The starting design is a nanobody with no reliably predicted way of sitting on its target, the phosphocarrier protein HPr from Bacillota. Nothing here is measured in a lab: every structure and every verdict on binding is computed.

Target sequence: MIQFQVTVMVEGGLHARPAALLVNRAAQSQSKITLNKGDKQADGRSILGIMTLGVSQGDSLTVRVEGSDEEHVAEVIQQMFSHSL

Starting nanobody: QVQLVESGGGLVQTGDSLRLSCAASGRSISDYTLGWFRQAPGKERELVAAISWTGNITYYADFAKGRFTISRDNAKNMLYLRMSSLKPEDTAVYYCAAREATPTFRPRLEYDYWGQGTQVTVSS

This is the structural model for those sequences.
């Protein structure tokens, strides 16, 4: 399992469009992706779960990636948060 | 030429917590990916946890996730492993290890520098 923190840079937080980008990337992976904001947790394949986290611009999230492709998926997710999210 | 020395091992009971420390010397750890490995009697040495050179990415083996926390302090040249909810299966010699950092975090590559190890024994 790989774990890292990201900062949400997208204006409006993880609303429908950014959440859908994460869900689509998770669907392409062989890894389980979990997002935490403090005590709140969401499955990376659940668009409702991600949106319910209540993430605003500038918030920090903990990302956990676990699976056979976890090293590659972790790198891709970090790049998504650096450029698109 | 980095030198690594582990400490903080000992005899504890099931359910206890323990903090391992790794002191580095000769060079700053700021250029290294760091890891904790363990080896139980009759078993192969296995990766427990690893941490990137900046500390922003961590790896945990399945048996360690949720129970163990790896951290580093580059200013003090220290690596740590906080172990909680210890089980008899965690009984092993624990090693601190270092390798040159890579642009992409690769925790499972071979490590070049090793400490001598510290014994952790968890009784029932």
């Amino acid at each position: 399992m790989i774990q890292f923190q990201v900062t949400v840079m997208v204006e409006g937080g993880l609303h429908a469009r950014p959440a859908a980008l994460l869900v689509n990337r998770a669907a392409q992976s062989q890894s389980k992706i979990t997002l935490n904001k403090g005590d709140k947790q969401a499955d990376g394949r659940s668009i409702l779960g991600i949106m319910t986290l209540g993430v605003s611009q500038g918030d920090s999230l903990t990302v956990r990636v676990e699976g056979s492709d976890e090293e590659h998926v972790a790198e891709v997710i970090q790049q998504m948060f650096s450029h698109s999210l | 030429q980095v030198q690594l020395v582990e400490s903080g091992g000992g005899l504890v009971q099931t359910g206890d917590s323990l903090r391992l420390s790794c002191a580095a010397s000769g060079r700053s750890i700021s250029d290294y990916t760091l890891g904790w490995f363990r080896q139980a009697p009759g078993k192969e040495r296995e990766l427990v946890a690893a941490i990137s050179w900046t500390g922003n990415i961590t790896y945990y083996a399945d048996f360690a996730k949720g129970r163990f926390t790896i951290s580093r302090d580059n200013a003090k040249n220290m690596l740590y492993l906080r172990m909680s909810s210890l089980k008899p299966e965690d009984t092993a010699v624990y090693y601190c290890a270092a390798r040159e950092a890579t642009p992409t975090f690769r925790p499972r590559l071979e490590y070049d520098y090793w400490g001598q190890g510290t014994q952790v024994t968890v009784s029932s």

Residues are numbered sequentially along each chain, not by an antibody scheme. Each round mutates the reference, the best nanobody so far.

Problem 1. After Y59→V in CDR2, does predicted binding go down?

Solution. Yes, it is predicted to fall. A large aromatic side chain becomes a small branched one, but neither design docks convincingly, so no contact explains the loss. The start remains the reference.

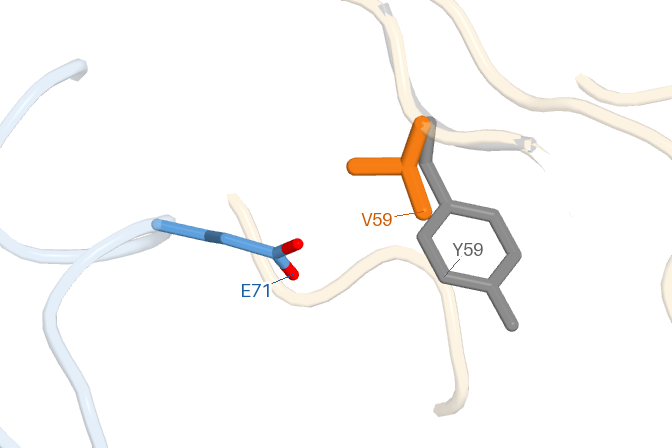
Y59→V near target E71, with the old binder overlaid on the new pose, the old side chain gray, the new one orange and the target's residues blue. Here and below, any dashes link polar atoms that lie close in one sampled model; some don't hold up in repeat predictions, and the text doesn't count them.

Problem 2. What is T104→N + F105→R in CDR3 likely to do to binding?

Solution. Likely diminish it. The loop trades an aromatic ring for a positive charge and a hydroxyl for an amide. The placement stays uncertain, and the two effects cannot be separated.

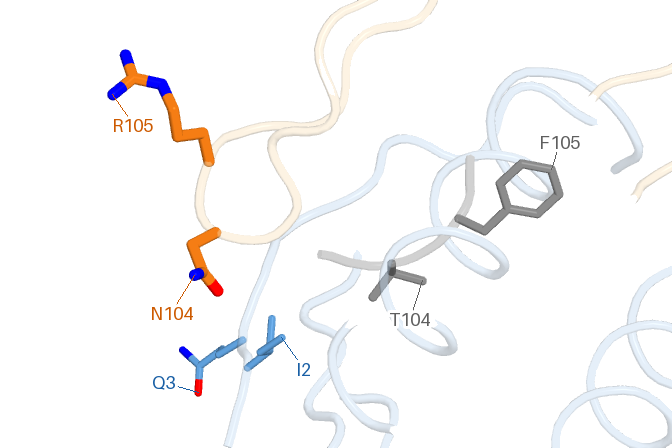
T104→N + F105→R with target I2 and Q3, the old binder overlaid on the new pose.

Problem 3. Does F105→L + R106→H in CDR3 strengthen predicted binding?

Solution. No, modelled binding gets weaker. Position 105 stays hydrophobic but shrinks, while 106 loses its dependable positive charge. There are no trustworthy contacts to show which matters.

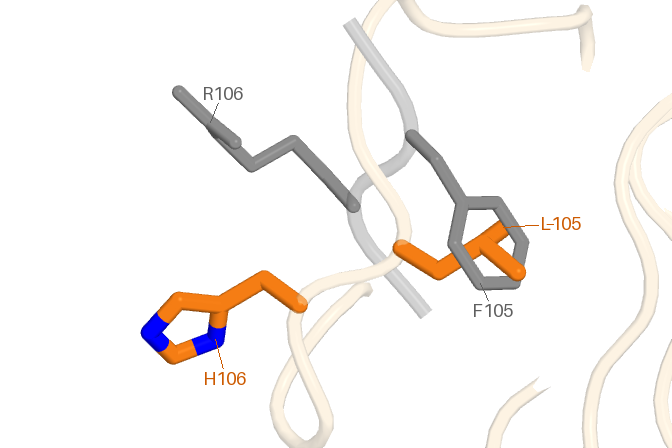
F105→L + R106→H, the old binder overlaid on the new pose, with no target residue near enough to draw.

Problem 4. After N56→F + R106→S, does predicted binding drop?

Solution. Yes, a drop is predicted. CDR2 gains an aromatic ring and CDR3 loses a charge, yet the nanobody still finds no settled position, leaving the cause open.

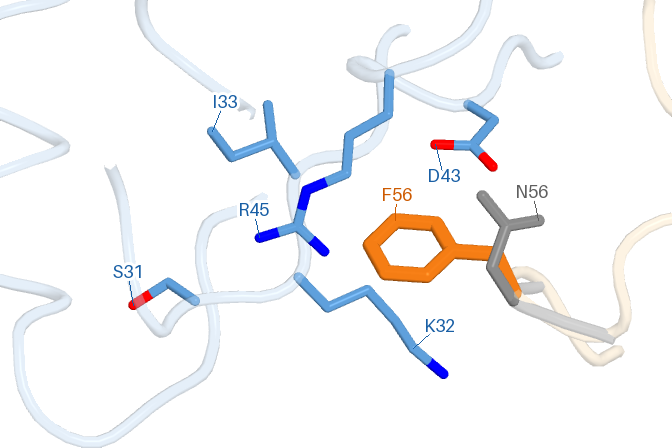
N56→F with target S31, K32, I33, D43 and R45, the old binder overlaid on the new pose.

Problem 5. What is T104→S likely to do to binding?

Solution. Likely reduce it. Serine keeps this CDR3 residue's hydroxyl and gives up only a methyl group. With both placements uncertain, the reason is unclear.

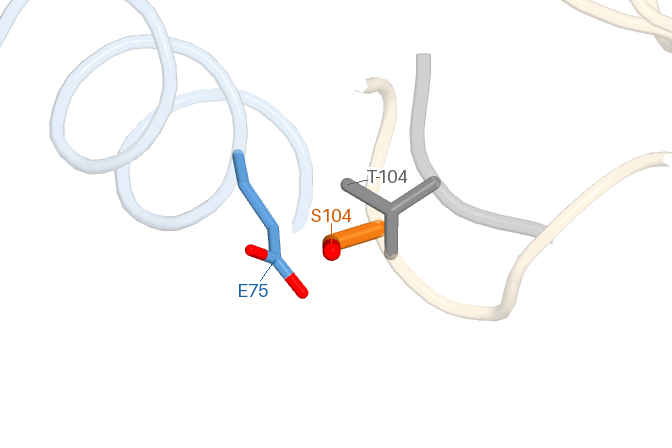
T104→S beside target E75.

Problem 6. Does P107→L in CDR3 strengthen predicted binding?

Solution. No, it is expected to weaken. Replacing proline generally loosens a backbone, but no dependable model of the complex shows whether that matters here.

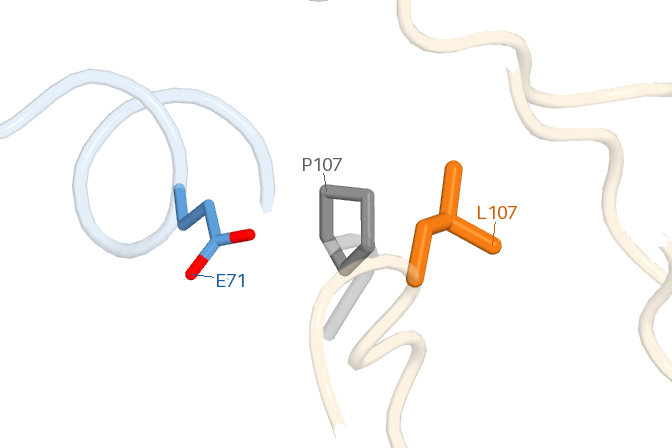
P107→L beside target E71.

Problem 7. After N56→M in CDR2, does predicted binding go down?

Solution. Yes, computed binding declines. A short polar side chain becomes a longer hydrophobic one, and the docking remains too uncertain to interpret. The reference is still the start.

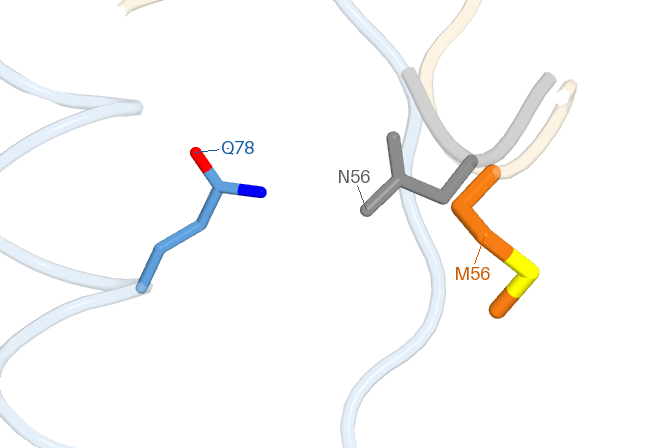
N56→M beside target Q78.

Problem 8. What is I57→M + E100→R likely to do to binding?

Solution. Likely enhance it, and a credible binding position emerges. M57 in CDR2 nestles against target F4 on a strand and A74 and Q78 on a helix, a pocket that plausibly suits a flexible hydrophobic chain. R100 in CDR3 makes no consistent contact, though reversing its charge might help near an acidic surface. Neither mutation can be credited alone, and both enter the new reference.

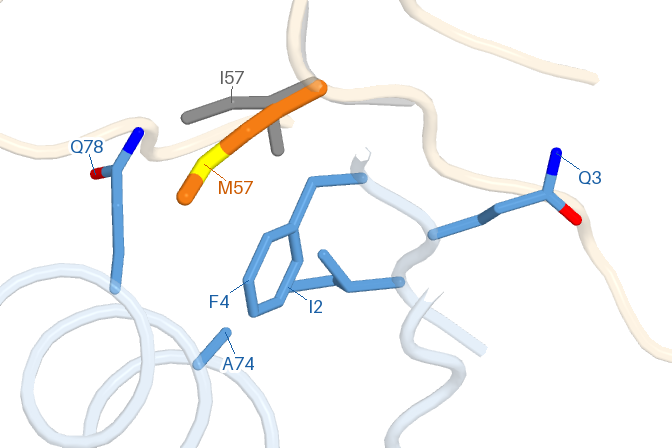
I57→M among target I2, Q3, F4, A74 and Q78.

Problem 9. Does R108→V in CDR3 strengthen predicted binding?

Solution. No, modelled binding gets much weaker. In the reference, R108 forms salt bridges with E70 and E71 on the target's helix. Valine is short and uncharged, which probably explains why the docking becomes unreliable. R108 stays.

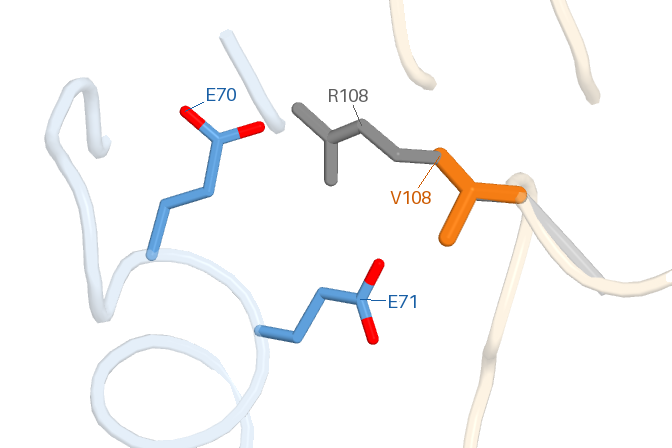
R108→V with target E70 and E71, the variant overlaid on the earlier design's pose.

Problem 10. After N56→D + F105→M, does predicted binding fall?

Solution. Yes, the prediction falls sharply and the placement becomes uncertain. Binder N56 only brushes target Q3, F4, Q5 and Q78, while binder F105 grazes target I2 and E71. Such light contacts explain little. Either the added negative charge or the missing ring could be responsible, and both mutations are discarded.

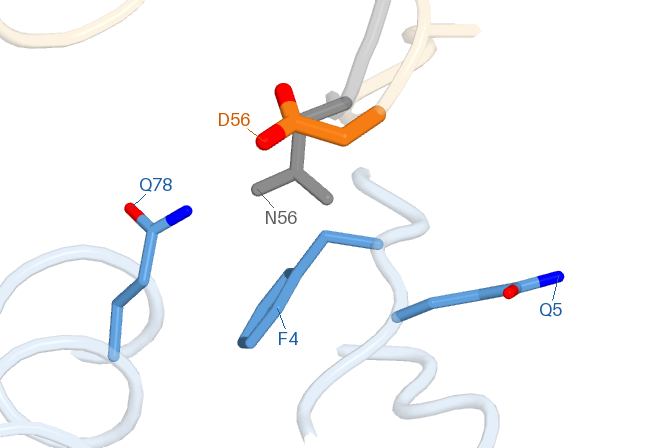
N56→D near target F4, Q5 and Q78.

Problem 11. What is N56→Y likely to do to binding?

Solution. Likely diminish it greatly. Asparagine's light touch on target Q3, F4, Q5 and Q78 gives way to no dependable docking at all. Phenylalanine, methionine and aspartate also appear here in poorer designs, so asparagine may suit the shape of CDR2, although the contacts do not establish this.

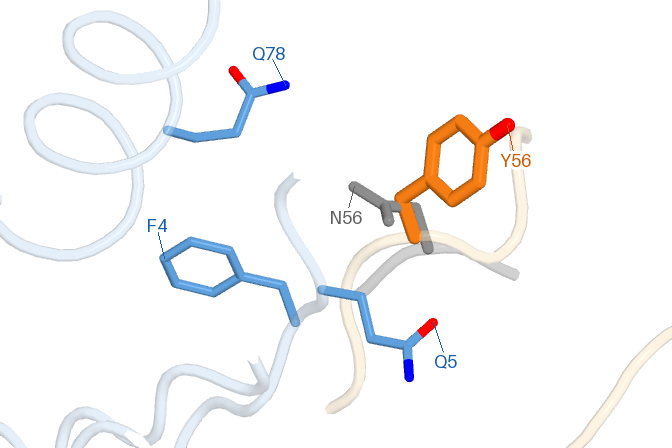
N56→Y near target F4, Q5 and Q78.

Problem 12. Does T104→D strengthen predicted binding?

Solution. No, it is expected to be far weaker, and the nanobody loses its defined position. Binder T104 lies against target E75 and hydrogen-bonds to it. Aspartate would put one negative charge beside another, so repulsion is a reasonable inference. The round 8 design remains the reference.

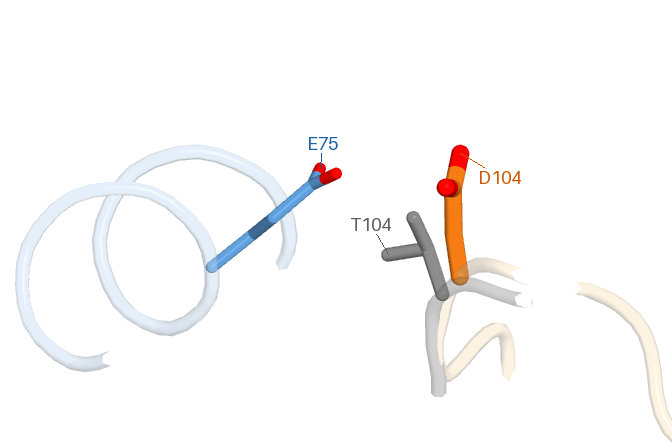
T104→D beside target E75.

Problem 13. After T58→Q in CDR2, does predicted binding go down?

Solution. No, the prediction goes up instead. Both residues pair backbone to backbone with Q3 on the target's strand. Threonine makes a further hydrogen bond to Q3's backbone, whereas glutamine bonds to its side chain. The longer amide may reach a better partner while preserving the strand pairing. Q58 joins the reference.

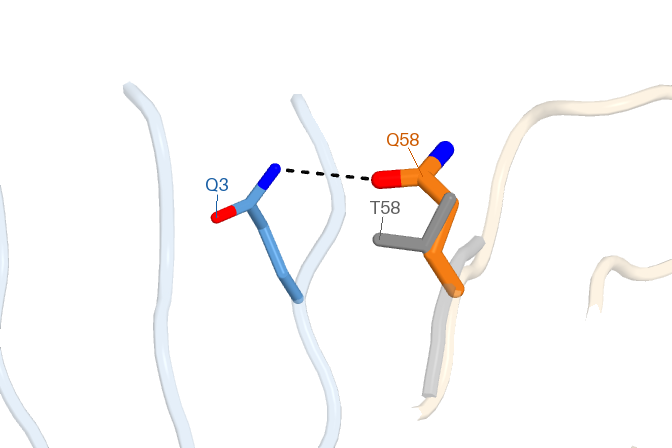
T58→Q beside target Q3.

Problem 14. What is P107→L likely to do to binding in this reference?

Solution. Likely weaken it severely. Binder P107 rests against target E71, and with leucine the complex is no longer modelled convincingly. Proline may hold CDR3 in shape between R106 and R108, which would also fit the loss in round 6. It is retained.

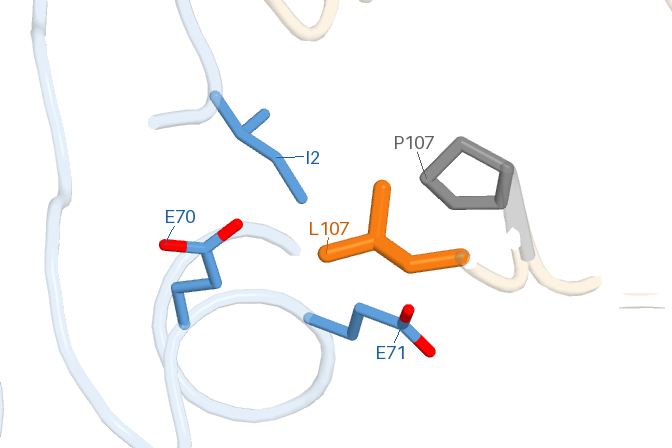
P107→L with target I2, E70 and E71, the variant overlaid on the earlier design's pose.

Problem 15. Does F105→L strengthen predicted binding?

Solution. No, computed binding gets much weaker. Binder F105 presses against target I2, whereas leucine merely skims target E71, and binder R106 loses its salt bridge to E71. The ring seems both to cover a hydrophobic patch and to position its neighbour. Arginine and methionine at 105 also belong to poorer designs, though only in paired mutations. F105 stays.

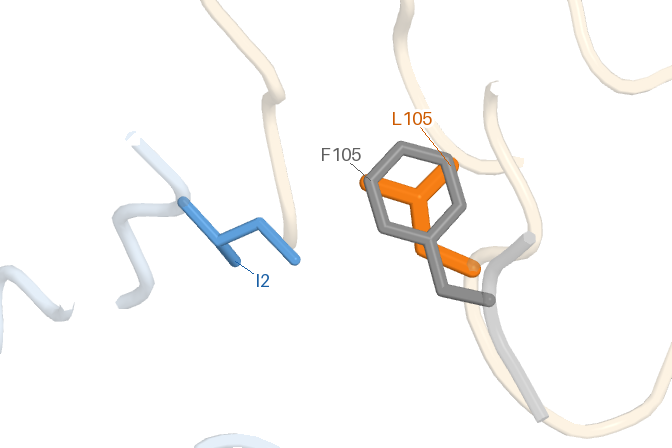
F105→L beside target I2.

Problem 16. After T104→G, does predicted binding go down?

Solution. No, it is predicted to rise. Glycine gives up threonine's hydrogen bond and close fit with target E75, keeping only a faint touch, but binder R106 gains a salt bridge to E75. Removing the side chain may supply room or flexibility for that pairing, which serine, asparagine and aspartate would not offer to the same degree. G104 is kept.

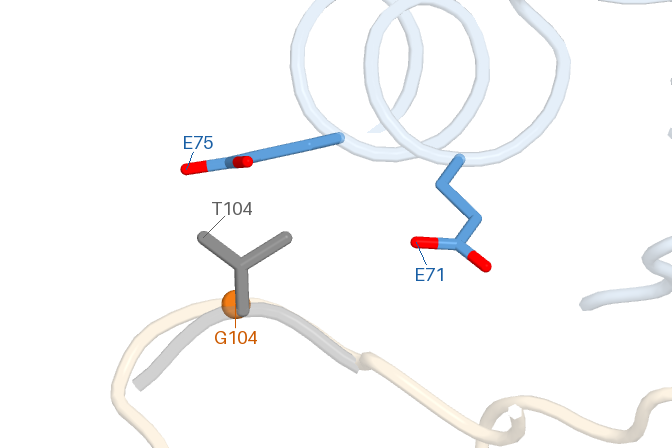
T104→G near target E71 and E75.

The best design overall carries I57→M + T58→Q + E100→R + T104→G. It has a confidently modelled interface and is predicted to bind far better than the start.

Final nanobody: QVQLVESGGGLVQTGDSLRLSCAASGRSISDYTLGWFRQAPGKERELVAAISWTGNMQYYADFAKGRFTISRDNAKNMLYLRMSSLKPEDTAVYYCAARRATPGFRPRLEYDYWGQGTQVTVSS

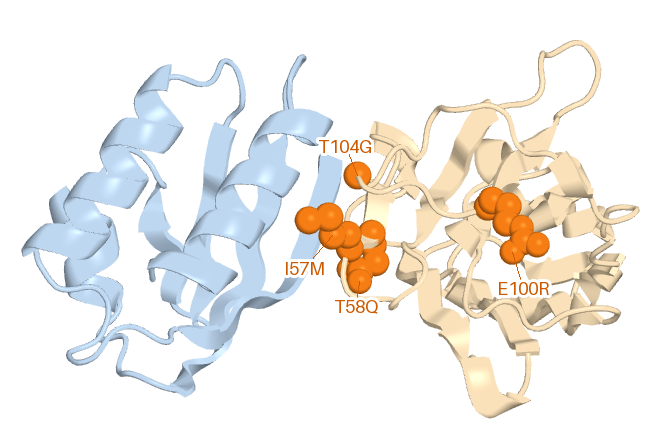
The whole final complex, with the target pale blue, the binder pale orange and the side chains that differ from the start as orange spheres.

The predictions favor a binder that engages both HPr's first strand and its acidic helix. Along the strand, binder Q58 and framework Y60 make backbone hydrogen bonds with target Q3 and M1, and Q58's amide adds another to Q3. Hydrophobic side chains cover the surface nearby: binder Y59 and F105 on target I2, and binder M57 against target F4, A74 and Q78. Framework K65 lies on target M1 and pairs with target E66. Binder D62 also sits near E66, a meeting of like charges that no round tests.

At the helix, the predictions favor positive charge on a well-shaped CDR3. Binder R106 bridges target E71 and E75, with glycine at 104 and proline at 107, the latter against E71. Arginine is also preferred at 108, although its salt bridges to target E70 and E71 are seen in an earlier reference and are not among the final contacts. The changes to avoid are a negative charge at binder 104, loss of the ring at 105, leucine at 107, valine at 108, and bulky replacements for N56.